Client: The target is a DUF1330 domain-containing protein from Pseudomonadota: MLKNKAAYLLFSFSQSENMKGFGTYARIADVILKKFGGELIIAGANASSISTFEGCWPAETGLSMIQFPSRQHLEDFWNCTEYQEIIEMRTNILKPNFTIGFSNK

The starting nanobody, numbered sequentially along its chain, is: QLQLVESGGGLVQAGGSMRLSCAASGSSGSLNSGWHRQAPGKQRELVAAIVSGITADDDSVKGRFTISRDNTKNTVYLQMNSLKVEDTAVYYCARTLYPGGKLYSYWGQGTQVTVSS

Computed backbone of the complex, before any changes:
């Protein structure tokens, strides 16, 4: 019998010279994601910590990953009013490259 | 349409305190708000936010600013203490609403805060 599979929100962003306000966003976002069982498991790996072995990874681009208990938890987090109402607090500071959700089949 | 009006700014000496208000008129079910500031020649930056009763402030103001709300007046406040000359800026309140799955951002016109030494 298979349990509900964990899901992952992976997002990539252009690194910013000015991070003022990010801590404010991050503290609020952390409370919200935890309501949906989310856990930040990769907190802003930057270009100096990323090795590109195949394909292309844009210069000065970082990534973060949040784990959720299921795909439904991830999607409920993303679509909830609370998170959507703060999303521009993040995107005004860290310009998104992509944001994707995935899970093992 | 939601309209936001800031008030409470002005001139204050360093070390002083000031409270800004952001009153909303029009339809709004959410008091989720952010206070931003813009100093001359600088980009606008988020300094405090309140979302679903959760408050946070930016490290640049480090415990000196407190955001709060009064649901009965549809108003959000920014209490600013231990003011420094570096806090001199135009302060804006903003709300982002998500009705019907679409984002709408609303900004006030701003209120000037000037901190003199």
């Amino acid at each position: 019998m298979l349990k509900n599979k964990a899901a992952y929100l992976l997002f990539s962003f252009s690194q910013s010279e000015n991070m003022k306000g990010f801590g404010t966003y991050a503290r609020i976002a952390d409370v919200i994601l935890k309501k949906f069982g989310g856990e930040l498991i990769i907190a802003g790996a930057n270009a100096s910590s990323i090795s590109t072995f195949e394909g292309c990874w844009p210069a000065e681009t970082g990534l973060s990953m949040i784990q959720f208990p299921s795909r439904q938890h991830l999607e409920d987090f993303w679509n909830c009013t609370e998170y959507q109402e703060i999303i521009e607090m993040r995107t005004n500071i860290l310009k998104p490259n992509f944001t994707i959700g995935f899970s093992n089949k | 349409q939601l309209q936001l009006v800031e008030s409470g700014g002005g001139l204050v000496q360093a070390g002083g305190s000031m409270r800004l208000s952001c009153a909303a008129s029009g339809s709004s079910g959410s008091l989720n708000s952010g206070w931003h500031r813009q100093a001359p020649g600088k980009q606008r930056e988020l300094v405090a936010a309140i979302v679903s009763g959760i408050t946070a402030d930016d490290d640049s103001v480090k415990g000196r600013f407190t955001i709060s709300r009064d649901n009965t007046k549809n108003t959000v406040y920014l209490q600013m203490n231990s003011l420094k000359v570096e806090d001199t800026a135009v302060y804006y309140c903003a709300r982002t609403l998500y009705p019907g799955g679409k984002l709408y951002s609303y900004w006030g016109q701003g209120t000037q805060v000037t901190v003199s030494s």

Consultant: All structures and binding outcomes here are computed predictions, not measurements.

Client: Does L31Y weaken or strengthen the binder's grip?

Consultant: It weakens the predicted grip greatly. Binder Leu31, in CDR1, has no steady target contact, and the tyrosine design has no reliable pose, so contacts don't explain the loss. The start remains the incumbent, our best design so far.

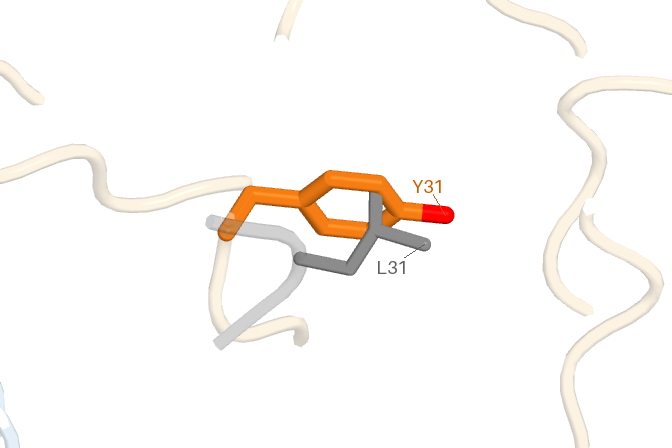
L31Y, with no target residue near enough to draw; close-ups show old side chains gray, new ones orange and target residues blue. Dashes in these pictures mark polar contacts in a single prediction; a bond that most other predictions lack is treated as absent in the text.

Client: Is the design with D57Y, L97F, K102R and Y104I a stronger binder than the incumbent?

Consultant: No, it is predicted to be weaker. In the incumbent, the backbone of CDR2's Asp57 hydrogen-bonds to target Thr24 and Arg27. In CDR3, Leu97 grazes target Glu85, while Lys102 and Tyr104 make no lasting contact. The new pose is uncertain, and no single mutation can take the blame.

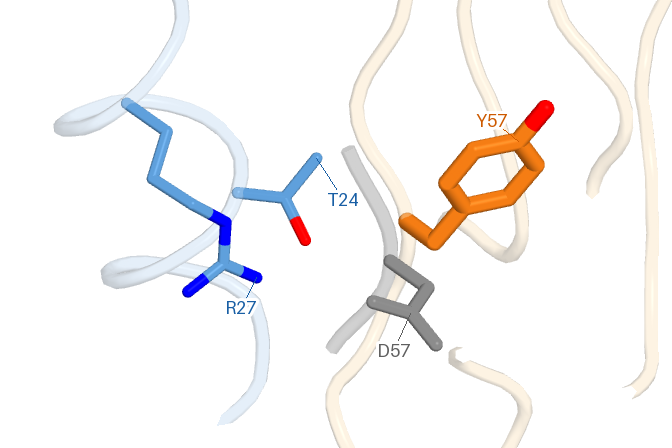
D57Y beside target Thr24 and Arg27.

Client: Would L103F help or hurt the interaction?

Consultant: It is expected to hurt badly. Leu103 in CDR3 rests against target Gln84. A rigid, larger ring may fit poorly there, but without a dependable pose that is only an inference.

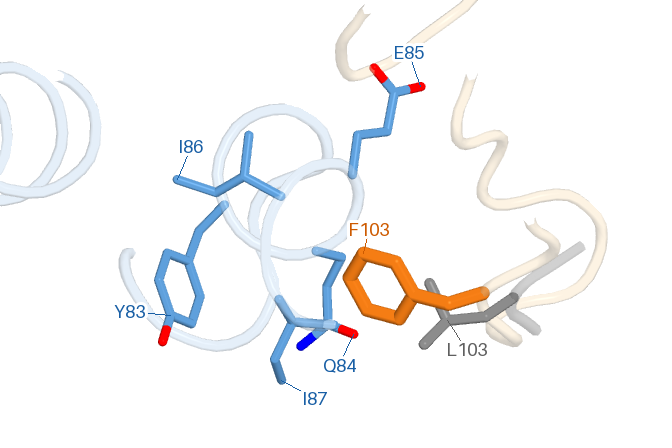
L103F laid onto the incumbent's pose, with target Tyr83 through Ile87.

Client: Is L103S favourable or unfavourable for binding?

Consultant: Unfavourable in the prediction, though less so than phenylalanine. Small, polar serine replaces the leucine lying against target Gln84, and no clear pose emerges. Perhaps this loop prefers a medium-sized aliphatic side chain.

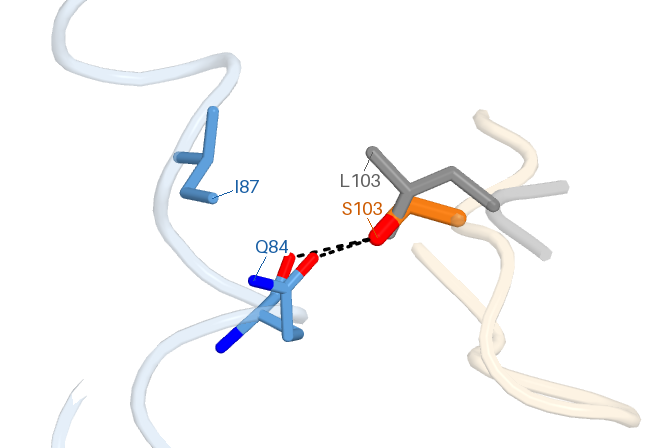
L103S with target Gln84 and Ile87.

Client: What's the binding outcome of Y98N?

Consultant: No meaningful shift is predicted. Tyr98 in CDR3 lies against target Thr81 and Gln84, whereas asparagine holds no steady contact. The binder moves: Ser30 loses its hydrogen bond to target Glu85, and Leu46 and Ala49 leave target Met89. Meanwhile binder Ile54 reaches target Ile32, and binder Leu103 gains contact with target Met89 and a backbone hydrogen bond to Glu88. These changes may cancel out, and the incumbent stays.

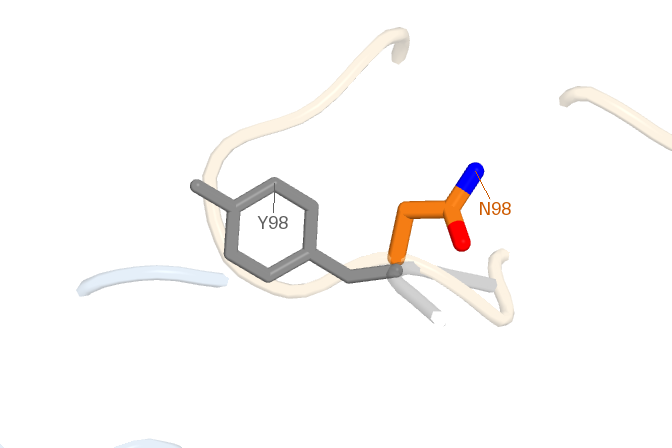
Y98N, with the old binder laid onto the new pose and no target residue close enough to draw.

Client: Do S52K, A56H, D58E and T96H together weaken or strengthen the grip?

Consultant: They weaken the modelled grip sharply. All four alter contact sites. In CDR2, Ser52 hydrogen-bonds to target Glu82, Ala56 sits against target Thr24 and Ile28, and Asp58 bonds to target Gly21 and Thr24. CDR3's Thr96 touches target Glu85. Every replacement is larger, so crowding is plausible, but there is no trustworthy pose to show it.

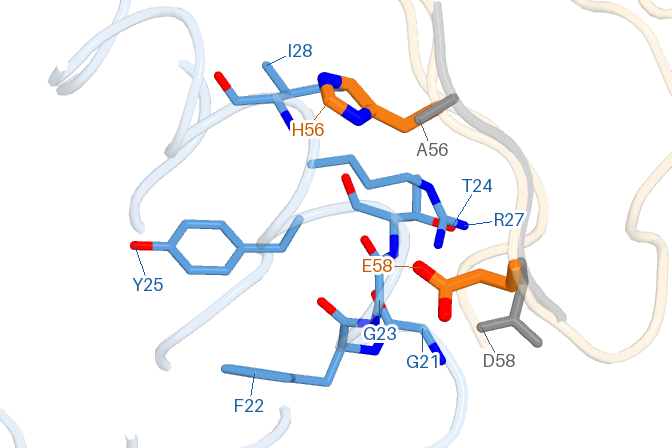
D58E and A56H laid onto the incumbent's pose, near target Gly21, Thr24, Arg27 and Ile28.

Client: Is the S30H design stronger than the incumbent?

Consultant: No, its computed binding is weaker. Ser30 in CDR1 hydrogen-bonds to target Glu85. A histidine ring may be unable to match the small hydroxyl's geometry, though its placement is unresolved.

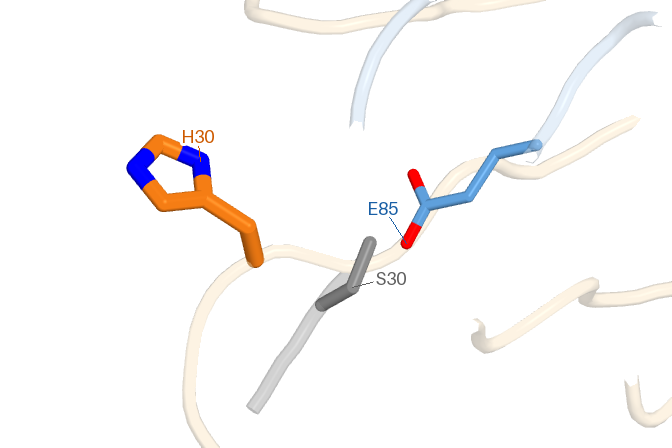
S30H beside target Glu85.

Client: Would L97Y help or hurt?

Consultant: Hurt, by a wide predicted margin. Binder Leu97 only brushes target Glu85, and the tyrosine design cannot be placed reliably. So faint a contact doesn't explain the drop.

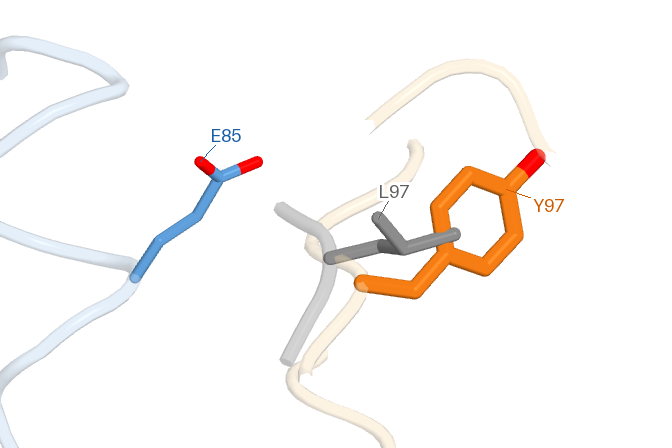
L97Y beside target Glu85.

Client: Is D57Y alone favourable or unfavourable?

Consultant: Strongly unfavourable, as modelled, with no settled pose. Binder Asp57 bonds to target Thr24 and Arg27 through its backbone, which tyrosine also has. The side chain may still matter by shaping that backbone or by offering negative charge near the arginine.

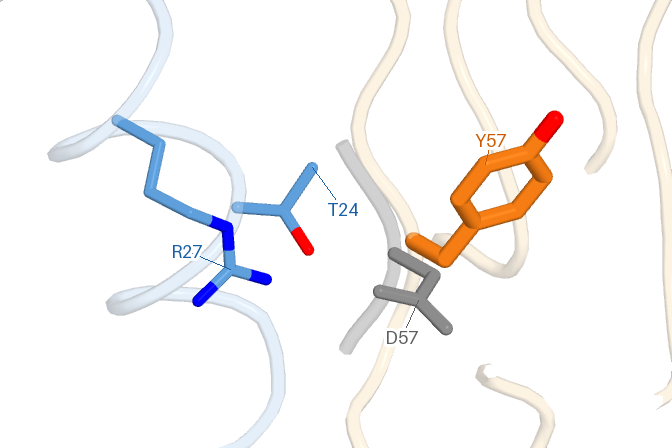
D57Y with target Thr24 and Arg27.

Client: What's the outcome of combining S28T, L31Y, A56G and L103I?

Consultant: A predicted improvement, so this becomes the incumbent and all four mutations carry forward. Binder positions 28 and 31 have no steady contact before or after, and Ile103 gives up leucine's contact with target Gln84. Where binder Ala56 pressed on target Thr24 and Ile28, glycine only skims them and Arg27.

Nearby, binder Ile54 gains target Ile32, Asp57 makes a backbone-to-backbone hydrogen bond with target Thr24, and Asp58 bonds to the backbone of target Phe22. Binder Ser30 and Ser52 lose their bonds to target Glu85 and Glu82, respectively. Glycine may let CDR2 settle closer, but its effect is not isolated. Notice that L31Y, damaging alone, is tolerated in this company.

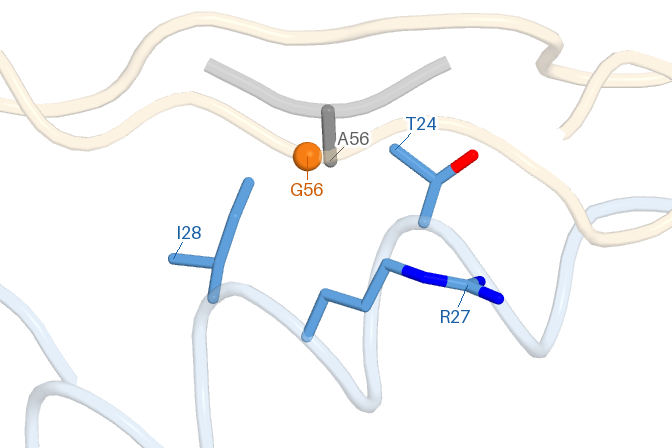
A56G with target Thr24, Arg27 and Ile28.

Client: On that incumbent, do V51W, S52T, G56E and D57N weaken or strengthen the grip?

Consultant: They weaken it severely in the prediction. Binder Val51 nestles against target Ile28 and Ile86, Ser52 and Gly56 make only light contacts, and Asp57 now has a salt bridge to target Arg27. Tryptophan could overfill the valine's space, and asparagine lacks the charge for that bridge, but no credible pose confirms either idea.

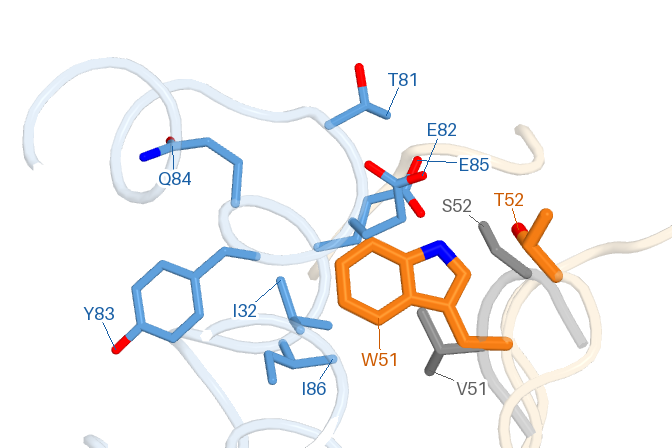
V51W and S52T laid onto the incumbent's pose, near target Ile32, Glu82, Glu85 and Ile86.

Client: Is the design with V51L, G56K, D57N and Y98L stronger than the incumbent?

Consultant: No, it is expected to be far weaker, and its pose is unclear. It enlarges binder Val51, removes Asp57's charge and replaces Tyr98, which here hydrogen-bonds to the backbone of target Glu85. The new lysine might also repel target Arg27. These effects cannot be separated.

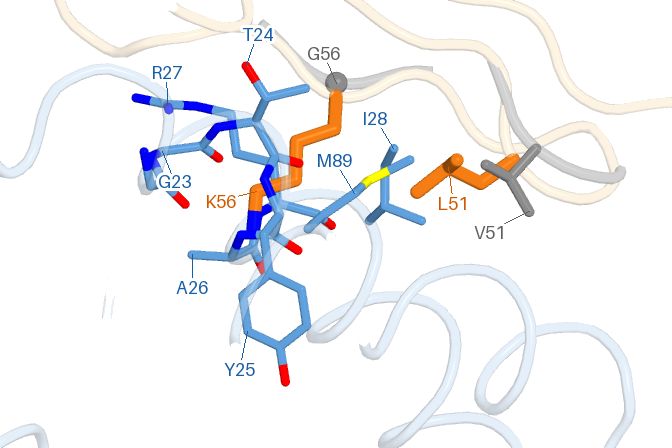
V51L and G56K laid onto the incumbent's pose, near target Thr24, Arg27, Ile28 and Met89.

Client: Would N32K, A49Y, D57N and D58L help or hurt?

Consultant: They hurt predicted binding heavily. In the incumbent, CDR1's Asn32 hydrogen-bonds to target Glu85, CDR2's Ala49 grazes target Thr24, Ile28 and Met89, and Asp58 bonds to the target backbone from Gly21 to Gly23. Losing both aspartates could undo much of that polar network, although the new design gives no firm pose.

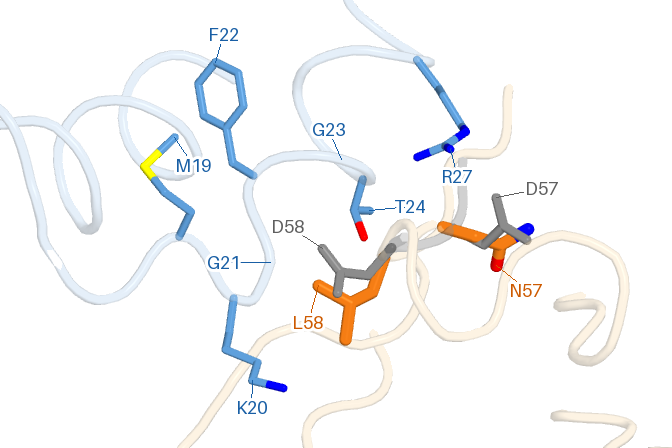
D58L and D57N laid onto the incumbent's pose, with target Met19 through Thr24 and Arg27.

Client: Is D57T favourable or unfavourable?

Consultant: Unfavourable, by the predictions. Binder Asp57 has backbone hydrogen bonds to target Thr24 and Arg27, plus the salt bridge, while threonine merely brushes target Gly23 and Thr24. Binder Ile54 and Asp58 also lose their packing against target Ile32 and Gly21, and binder Asn32 rearranges its bonds to target Glu85. A neutral, branched side chain seems to seat CDR2 less well.

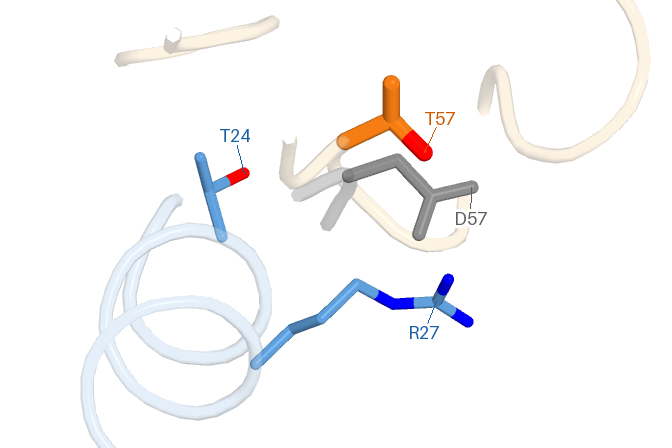
D57T with target Thr24 and Arg27.

Client: What's the binding outcome of D58H?

Consultant: A large computed reduction. Binder Asp58 hydrogen-bonds to the backbone of target Gly21, Phe22 and Gly23, where a loop enters a helix. A carboxylate suits the exposed amide groups typical of a helix start, and histidine probably cannot substitute. No convincing pose is found.

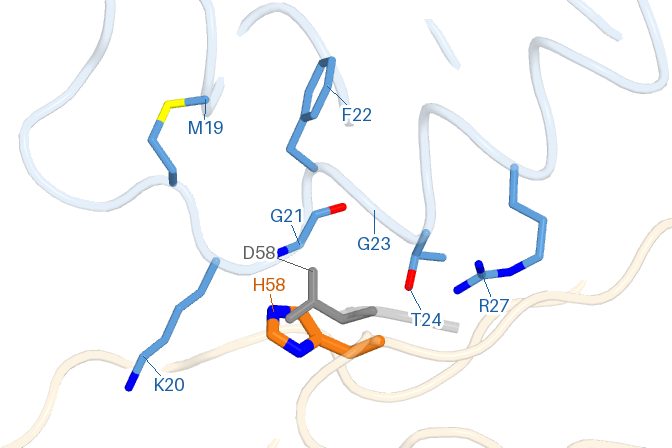
D58H with target Met19 through Thr24 and Arg27.

Client: Do A49T, S52H, I54E and Y98R weaken or strengthen the grip?

Consultant: They greatly weaken the expected grip, leaving the pose undetermined. Binder Ile54, in CDR2, lies on target Ile28, Val31 and Ile32, a hydrophobic patch where glutamate's charge would probably be costly. The mutations at lightly touching Ala49 and Ser52, or at Tyr98 against target Glu85, may contribute too.

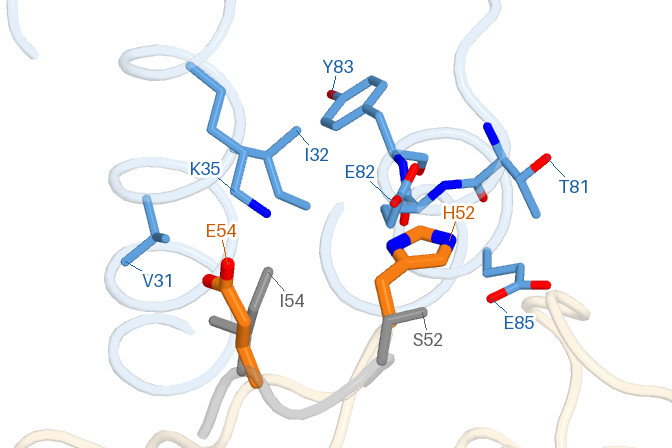
I54E and S52H laid onto the incumbent's pose, near target Val31, Ile32, Lys35 and Glu82.

Client: Is the I54M design stronger than the incumbent?

Consultant: No, it is modelled as weaker. Methionine keeps the contacts with target Ile28, Val31 and Ile32 and adds Glu82, but binder Asp58 loses its bonds to the backbone of target Phe22 and Gly23. The longer, more flexible chain may buy its extra contact by disturbing the rest of CDR2.

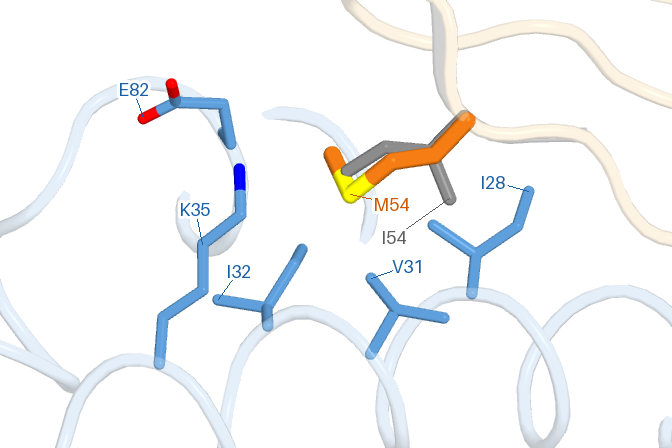
I54M with target Ile28, Val31, Ile32, Lys35 and Glu82.

Client: Would N32A help or hurt?

Consultant: It is predicted to help greatly, and this design becomes the incumbent. Binder Asn32 hydrogen-bonds to target Glu85, whereas alanine simply rests against it. That glutamate now bonds to binder Ser30 and the backbone of Tyr31, so the smaller residue may let CDR1 meet it more comfortably. Elsewhere, binder Val51 trades target Ile28 for Glu82, Ile54 leaves target Ile32, and Asp57 loses its backbone bond with target Thr24.

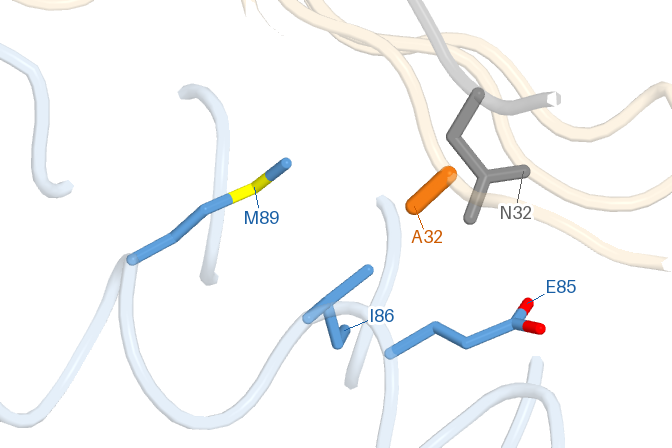
N32A with target Glu85, Ile86 and Met89.

Client: Are V51T, D57Y, G100D and S105T together favourable or unfavourable?

Consultant: Highly unfavourable in the prediction, with no reliable pose. In the incumbent, Val51 touches target Glu82 and Ile86, and Asp57's backbone bonds to target Arg27. In CDR3, Ser105 hydrogen-bonds to target Glu88, while Gly100 has no stable contact. D57Y is a suspect, since it hurts the starting design alone, but the others may share the blame.

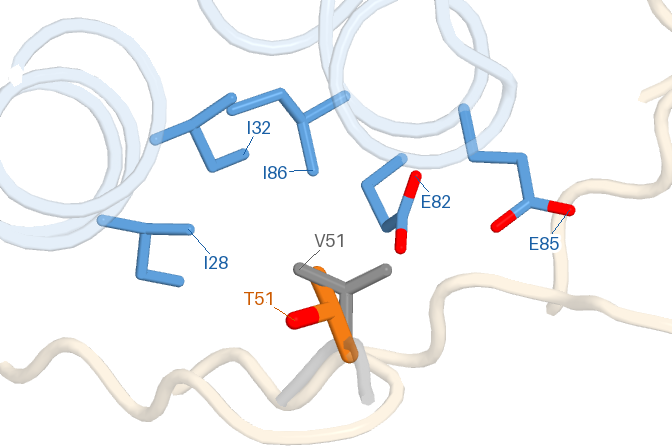
V51T laid onto the incumbent's pose, with target Ile28, Ile32, Glu82, Glu85 and Ile86.

Client: Which design is best overall?

Consultant: The one carrying S28T, L31Y, N32A, A56G and L103I. Its predicted binding is far better than the start's, and its interface is modelled with confidence: QLQLVESGGGLVQAGGSMRLSCAASGSTGSYASGWHRQAPGKQRELVAAIVSGITGDDDSVKGRFTISRDNTKNTVYLQMNSLKVEDTAVYYCARTLYPGGKIYSYWGQGTQVTVSS

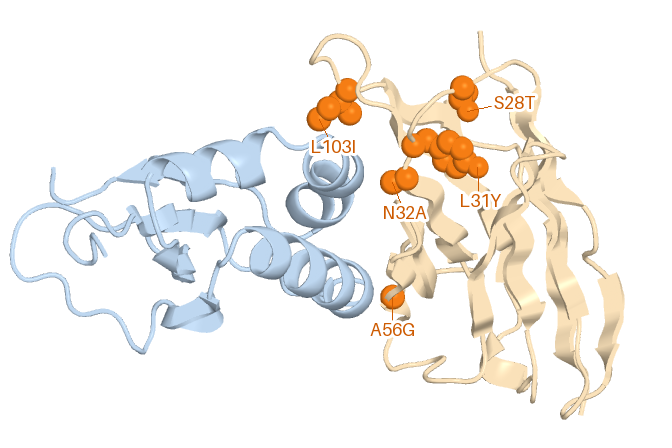
The final complex, with the target pale blue, the binder pale orange and side chains that differ from the start as orange spheres.

Client: What does this target want from a binder?

Consultant: The predictions favour small CDR1 side chains around target Glu85: serine at 30 for a hydrogen bond and alanine at 32 for close packing. In CDR2 they favour Ile54 on target Ile28 and Val31, Asp57 beside target Arg27, and Asp58 at the target backbone around Gly21. Val51, against target Glu82 and Ile86, and Gly56 also belong to the best design, though neither is tested alone.

In CDR3, Thr96 meets target Glu85 and Ser105 bonds to target Glu88. Tyr98 covers target Thr81 and Gln84, but asparagine does about as well in the starting design. Around these, binder Leu46 and Ala49 give nonpolar contact to target Met89, while framework Gln43, Glu45 and Asp59 meet target Asn18, Lys20 and Arg27, respectively.

The predictions argue against histidine at binder positions 30 or 58, methionine at 54, tyrosine or threonine at 57, tyrosine at 97, and phenylalanine or serine at 103. Tyrosine at 31 is tolerated only alongside other mutations. Overall, they favour compact side chains against the target's helices, with both CDR2 aspartates kept.